Sequential substitutions in a minibinder directed at D-dopachrome decarboxylase

The target was D-dopachrome decarboxylase from Stichopus japonicus.

Target sequence: MPLIFITTNLSKDKVPDNFISEFAEEVAHIMKKPIQVVTVAIRTDVQMFRFGSTDPAAVVMVRDLQPFDNPERNKKTSSGIINFVVEGLKLSPNRINTVMLPEDANCIGLGDGSLLSEKQH

Starting binder sequence: SDLEDFYDALARAAFYHSRSNPNAKSGEPVVSFNGKLITQRYEILSVEKSPDGSEERIRYRATIEDDGVTREVEFEVYVVNGKLAETTLLRAN

Computed backbone of the complex, before any changes:
Amino acid sequence: MPLIFITTNLSKDKVPDNFISEFAEEVAHIMKKPIQVVTVAIRTDVQMFRFGSTDPAAVVMVRDLQPFDNPERNKKTSSGIINFVVEGLKLSPNRINTVMLPEDANCIGLGDGSLLSEKQH
Amino acid sequence: SDLEDFYDALARAAFYHSRSNPNAKSGEPVVSFNGKLITQRYEILSVEKSPDGSEERIRYRATIEDDGVTREVEFEVYVVNGKLAETTLLRAN
Repeated sequence: MPLIFITTNLSKDKVPDNFISEFAEEVAHIMKKPIQVVTVAIRTDVQMFRFGSTDPAAVVMVRDLQPFDNPERNKKTSSGIINFVVEGLKLSPNRINTVMLPEDANCIGLGDGSLLSEKQH
Repeated sequence: SDLEDFYDALARAAFYHSRSNPNAKSGEPVVSFNGKLITQRYEILSVEKSPDGSEERIRYRATIEDDGVTREVEFEVYVVNGKLAETTLLRAN
């Protein structure tokens, strides 16, 4: 269940109208998941200081039901996300990074009050 | 494979860059892959649209430089209702 959050100091008007829906589809492609289990969000207009500067930047928090214990796979996942964000938000790749952290299905609550671990798919 | 993933990344970058720059027939997007930032120089070879305009096939030629070695690739991007649906490697040198 991919959960991806972009935080950026870019203003809201720098985000194309179709960015978020296309980002969700790209994440589904990169992470090889059905689009139906992907959640993406973007927070704009955040005060940021990164690598000595307040110039345009973004951090992408990447959560999924995988352990993220394969560095080669992690590099591909990170690169795919960075490539999309660079083109979509017109950011320098030197001003973006990802942070990949595993999820636990016992720690994901659903709207009906069940846990994700209780789904048998 | 790593190579299939690499060519897919190049094709997707070319598509998104070319859509963001619709008056240009070429571009130089930077692509992050395998710990490197790689500049590709693409040009659009053709755009084929279905009669109702819902589908497009866009063919690109791209040159990439990696560690002083230049490679040329051709790929196709299949677009359905404005959304990227599939990438296909046509040839690589």

Every structure and every effect on binding described here was computed by a prediction model; none was measured.

The first trial was L37A, in strand 2 of the binder. Leu37 of the starting design, the first current lead, rested against Pro93 in a target loop. For this binder, L37A was predicted to hinder binding, and the starting design remained the current lead. The model gave no reliable placement for the variant, so its contacts cannot be read. Alanine probably offers too little nonpolar surface to cover the proline.

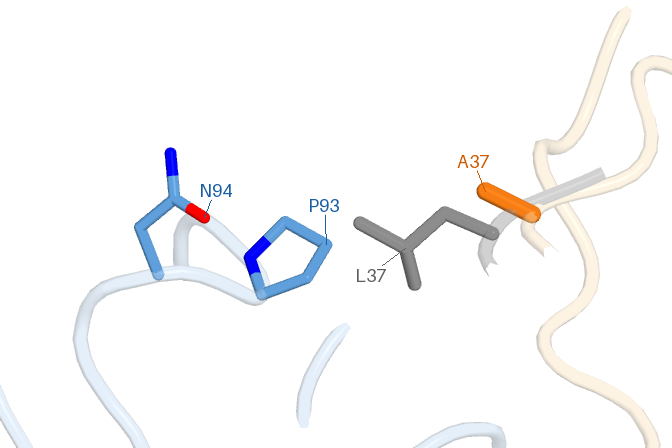
Close-up of L37A, with the old side chain in gray, the new one in orange and target residues Pro93 and Asn94 in blue. Each close-up shows one of several predicted models, with close polar atoms joined by dashes; a bond that most other predictions lack is treated as absent in the text.

The second trial was D2R, near the start of binder helix 1, where Asp2 formed a salt bridge with target Lys76. D2R was predicted to be binding-neutral, and the current lead was unchanged. In the model, Arg2 paired with target Glu72 instead, and the binder's Arg12 gained a hydrogen bond to target His29. The reversed charge seems to have exchanged one salt bridge for another.

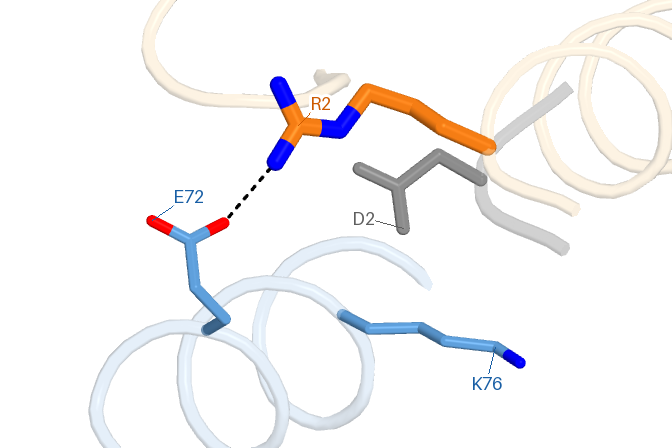
Close-up of D2R, with target residues Glu72 and Lys76.

The third trial was R12N, in the middle of helix 1. Arg12 packed against target Glu26 and His29 and formed a salt bridge with Glu26. Status of R12N: predicted affinity greatly diminished versus the current lead, which was kept. No trustworthy pose was returned for the variant. Asparagine is shorter and uncharged, so it could not replace the ionic pairing with Glu26, which is the likely reason for the loss.

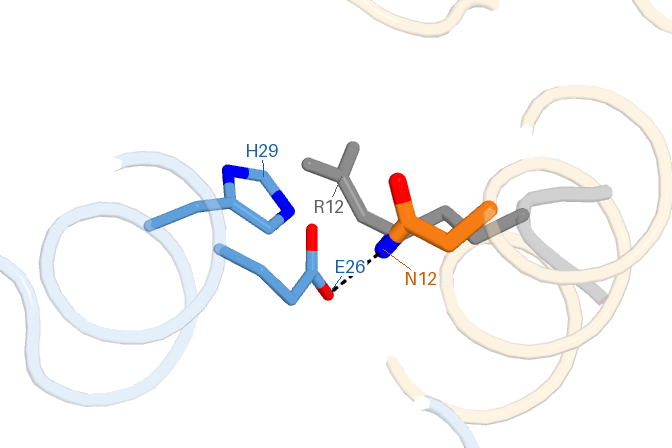
Close-up of R12N, with target residues Glu26 and His29.

The fourth trial was S32E, in strand 1. Ser32 hydrogen-bonded to and packed on target Ser79, while its backbone hydrogen-bonded to target Asn83. For this binder, S32E was predicted to hinder binding, and the current lead stood. The model could not settle on a position for the variant. Glutamate is both larger than serine and charged, and either property may have been poorly suited to this close contact.

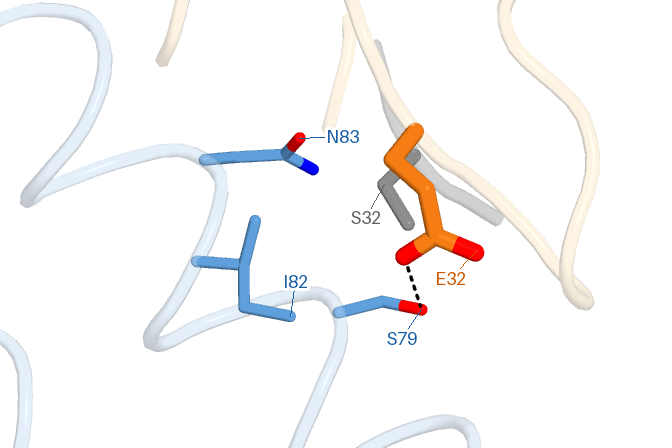
Close-up of S32E, with target residues Ser79, Ile82 and Asn83.

The fifth trial was Y16V, on helix 1. Tyr16 hydrogen-bonded to target Glu26 and packed on both Glu26 and Phe84. Y16V was predicted to be a large loss for binding, and it was not carried forward. The variant's modelled pose was too uncertain to interpret. Valine has neither the aromatic ring nor the hydroxyl group of tyrosine, so both kinds of contact were probably weakened.

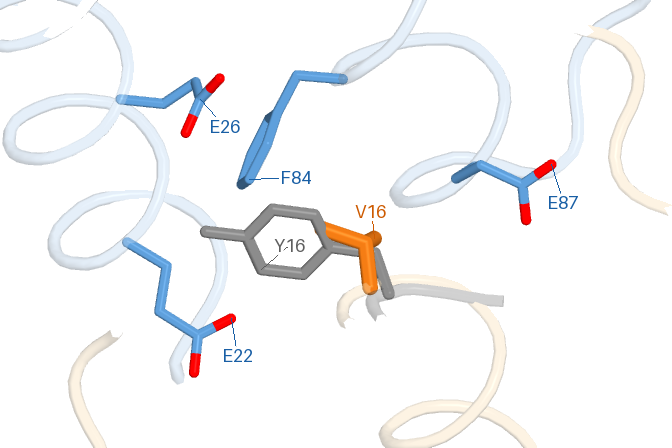
Close-up of Y16V, with target residues Glu22, Glu26, Phe84 and Glu87.

The sixth trial, Y16K, returned to the same tyrosine and its contacts with target Glu26 and Phe84. Status of Y16K: predicted affinity greatly diminished versus the current lead, which again stayed in place. As with valine, no dependable pose emerged. Lysine carries a positive charge that could in principle suit the nearby glutamates, yet it lacks an aromatic ring; charge alone was apparently no substitute for tyrosine here.

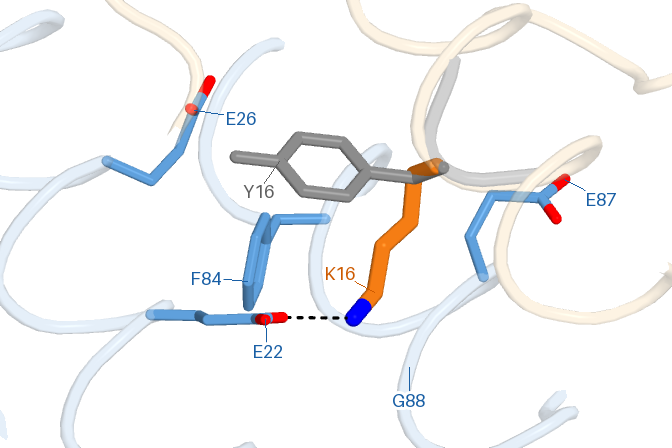
Close-up of Y16K, with target residues Glu22, Glu26, Phe84, Glu87 and Gly88.

The seventh trial was S20R, toward the end of helix 1. Ser20 made only marginal contact with target Glu87 and Lys90. For this binder, S20R was predicted to help binding, and it became the current lead. Arg20 formed a salt bridge with target Glu22 and packed on Gly88. Tyr16 also came to pack on Glu22, while the binder's Arg19 gave up its own salt bridge to that residue. The longer, positively charged side chain probably made better use of this acidic surface than serine did.

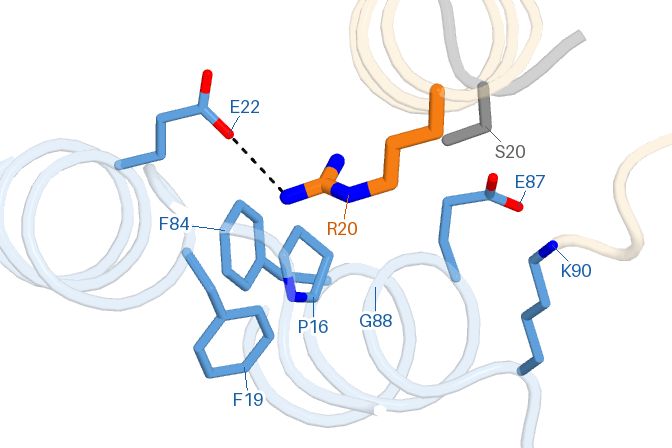
Close-up of S20R, with target residues Pro16, Phe19, Glu22, Phe84, Glu87, Gly88 and Lys90.

The eighth trial was V31E, in strand 1, where Val31 only grazed target Asn83. V31E was predicted to be a large loss for binding, and the S20R design remained the current lead. The variant had no pose firm enough to analyze. So slight a contact does not explain so large an effect; the exchange of a nonpolar side chain for a charged one may have been unfavorable in itself.

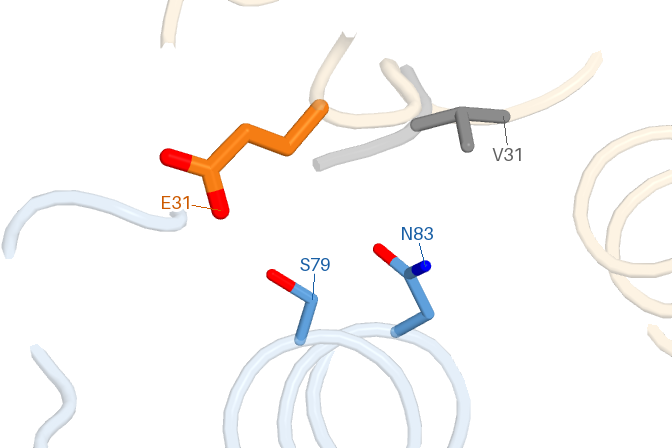
Close-up of V31E, laid onto the earlier design's pose, with target residues Ser79 and Asn83.

The ninth trial was V30G, one position earlier in strand 1. Val30 had slight contact with target Asn83 and Pro93. Status of V30G: predicted affinity retained from the current lead, which was not replaced. Gly30 had no lasting contact with the target. Elsewhere, Arg20 packed on target Pro16 and formed a salt bridge with Glu87, while the binder's Asn34 lost its hydrogen bond to target Lys75. Val30 contributed little contact to begin with, which may be why its removal cost little.

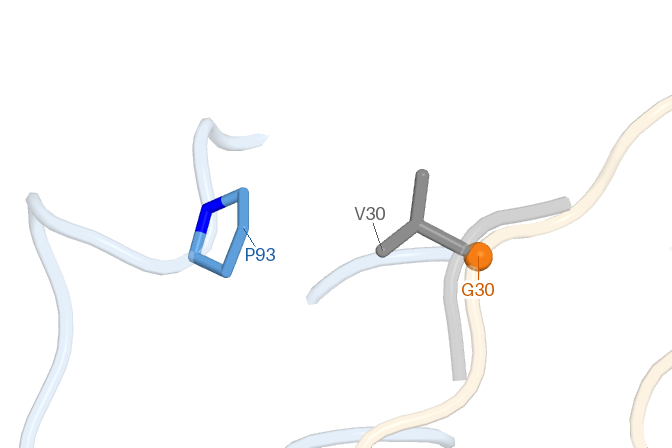
Close-up of V30G, with target residue Pro93.

The tenth trial was S32V, at the strand 1 serine that hydrogen-bonded to target Ser79 and, through its backbone, to Asn83. For this binder, S32V was predicted to be binding-neutral, and the current lead was retained. Val32 kept the backbone hydrogen bond and packed on target Pro93, but the bond to Ser79 was gone, as was the one between Asn34 and target Lys75. New nonpolar contact may have offset the lost polar contacts.

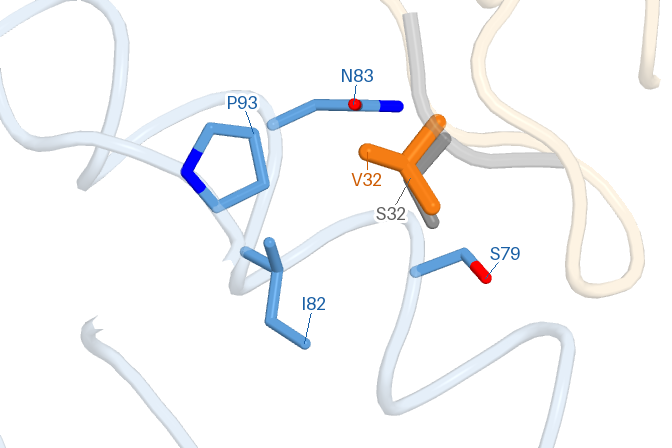
Close-up of S32V, with target residues Ser79, Ile82, Asn83 and Pro93.

The eleventh trial was D2Q, which again replaced the aspartate paired with target Lys76. D2Q was predicted to be binding-neutral, and the current lead did not change. Gln2 made no stable contact with the target, as might be expected of an uncharged side chain that cannot form a salt bridge. Together with D2R, this suggests that the pairing with Lys76 added little to predicted affinity.

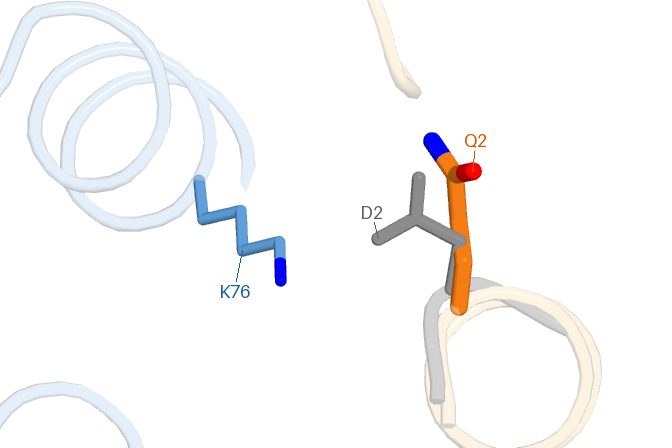
Close-up of D2Q, with target residue Lys76.

The twelfth trial was R19K, on helix 1. In the current lead, Arg19 had no stable contact with the target, its earlier salt bridge having disappeared when Arg20 was introduced. Status of R19K: predicted affinity improved over the current lead, and the substitution was carried forward. Lys19 packed on target Glu22 and formed a salt bridge with it, while Arg20 also packed on Phe84. The restored charge pairing at Glu22 is a plausible source of the gain.

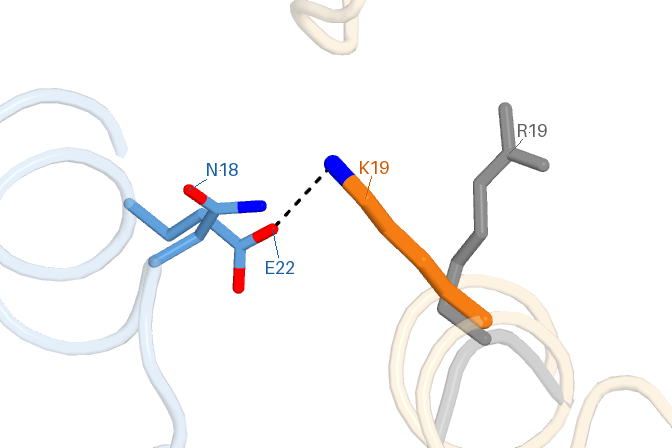
Close-up of R19K, with target residues Asn18 and Glu22.

The thirteenth trial was R12E, at the arginine that paired with target Glu26 and packed on His29. For this binder, R12E was predicted to hinder binding strongly, and the R19K design remained the current lead. No usable pose resulted. Glutamate places a negative charge where a positive one had faced Glu26, so repulsion is the likely problem; the asparagine variant indicates that loss of the positive charge was already costly.

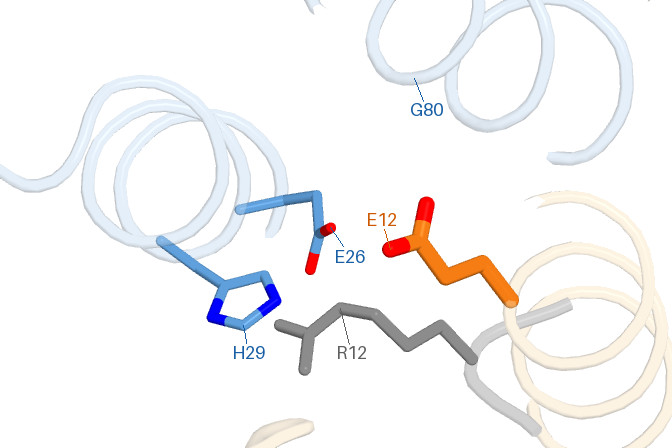
Close-up of R12E, with target residues Glu26, His29 and Gly80.

The fourteenth trial was A13V, on helix 1, where Ala13 had no stable contact with the target. A13V was predicted to be a gain for binding, and it became the current lead. Val13 packed on target Asn83 and Glu87. In exchange, Tyr16 no longer packed on Glu22, nor Arg20 on Phe84. The larger nonpolar side chain probably filled space that alanine had left open.

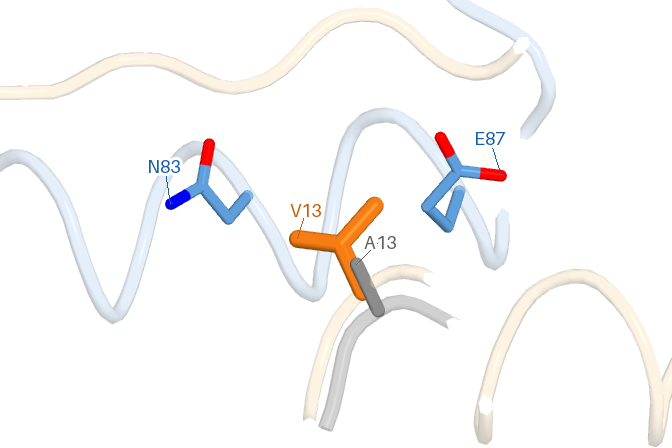
Close-up of A13V, with target residues Asn83 and Glu87.

The fifteenth trial was S32N, a third substitution at the serine in contact with target Ser79 and Asn83. Status of S32N: predicted affinity diminished versus the current lead, which was kept. Asn32 preserved all of the serine's listed contacts. Nearby, Asn34 exchanged its hydrogen bond to target Lys75 for packing on Lys76. These contacts do not clearly account for the loss, since S32V also lost the Lys75 bond without a predicted penalty.

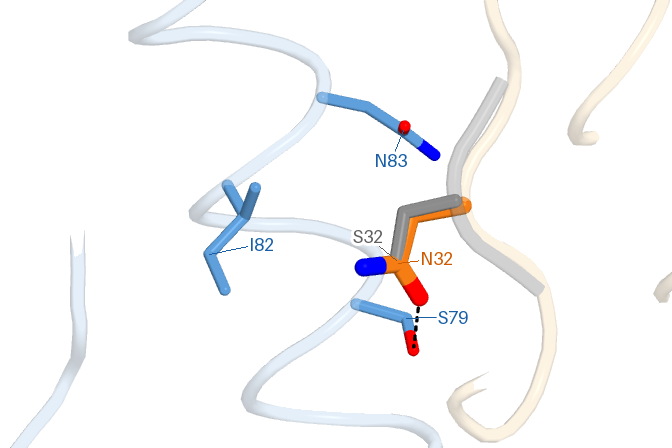
Close-up of S32N, with target residues Ser79, Ile82 and Asn83.

The sixteenth trial was R20F, at the helix 1 position where Arg20 held a salt bridge with target Glu22. For this binder, R20F was predicted to help binding, and it was adopted. Phe20 packed on target Pro16, Phe84, Glu87 and Gly88. Tyr16 also packed on Glu87 and Asn21 hydrogen-bonded to Lys90, although Asp8 lost its hydrogen bond to His29. Broad aromatic contact probably outweighed the lost salt bridge, particularly as Lys19 still paired with Glu22.

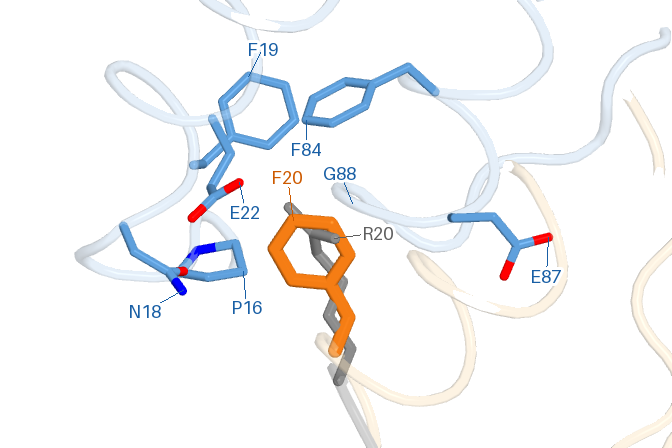
Close-up of R20F, with target residues Pro16, Asn18, Phe19, Glu22, Phe84, Glu87 and Gly88.

That last design was the best of the series. It differs from the starting binder by A13V/R19K/S20F and was predicted to bind far better.

Final binder sequence: SDLEDFYDALARVAFYHSKFNPNAKSGEPVVSFNGKLITQRYEILSVEKSPDGSEERIRYRATIEDDGVTREVEFEVYVVNGKLAETTLLRAN

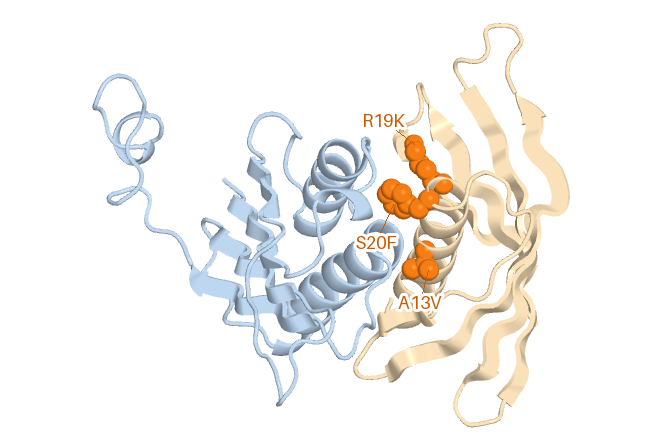
The whole final complex, with the target in pale blue, the binder in pale orange and the side chains that differ from the start as orange spheres.

Taken together, the predictions favor a binder helix that combines positive charge with nonpolar and aromatic surface. Target Glu22 and Glu26 call for basic partners: arginine at position 12, where both asparagine and glutamate were strongly disfavored, and lysine at position 19. Around Phe84, the predictions favor tyrosine at position 16, which neither valine nor lysine could replace, and phenylalanine at position 20, which also covers Pro16 and Gly88. Phenylalanine was tried there only after Lys19 and Val13 were in place, so its value without them is unknown. Valine at position 13 suits the surface formed by Asn83 and Glu87.

At the edge of the site, leucine at position 37 is favored over alanine against Pro93. Position 32 is best left as serine; valine was tolerated, whereas asparagine and glutamate were not. Glutamate is also to be avoided at position 31, though the contacts do not show why. Positions 2 and 30 appear permissive. The contacts of Asp5 with Lys76 and of Lys83 with Glu25 persisted throughout but were never tested by substitution, so their importance remains open.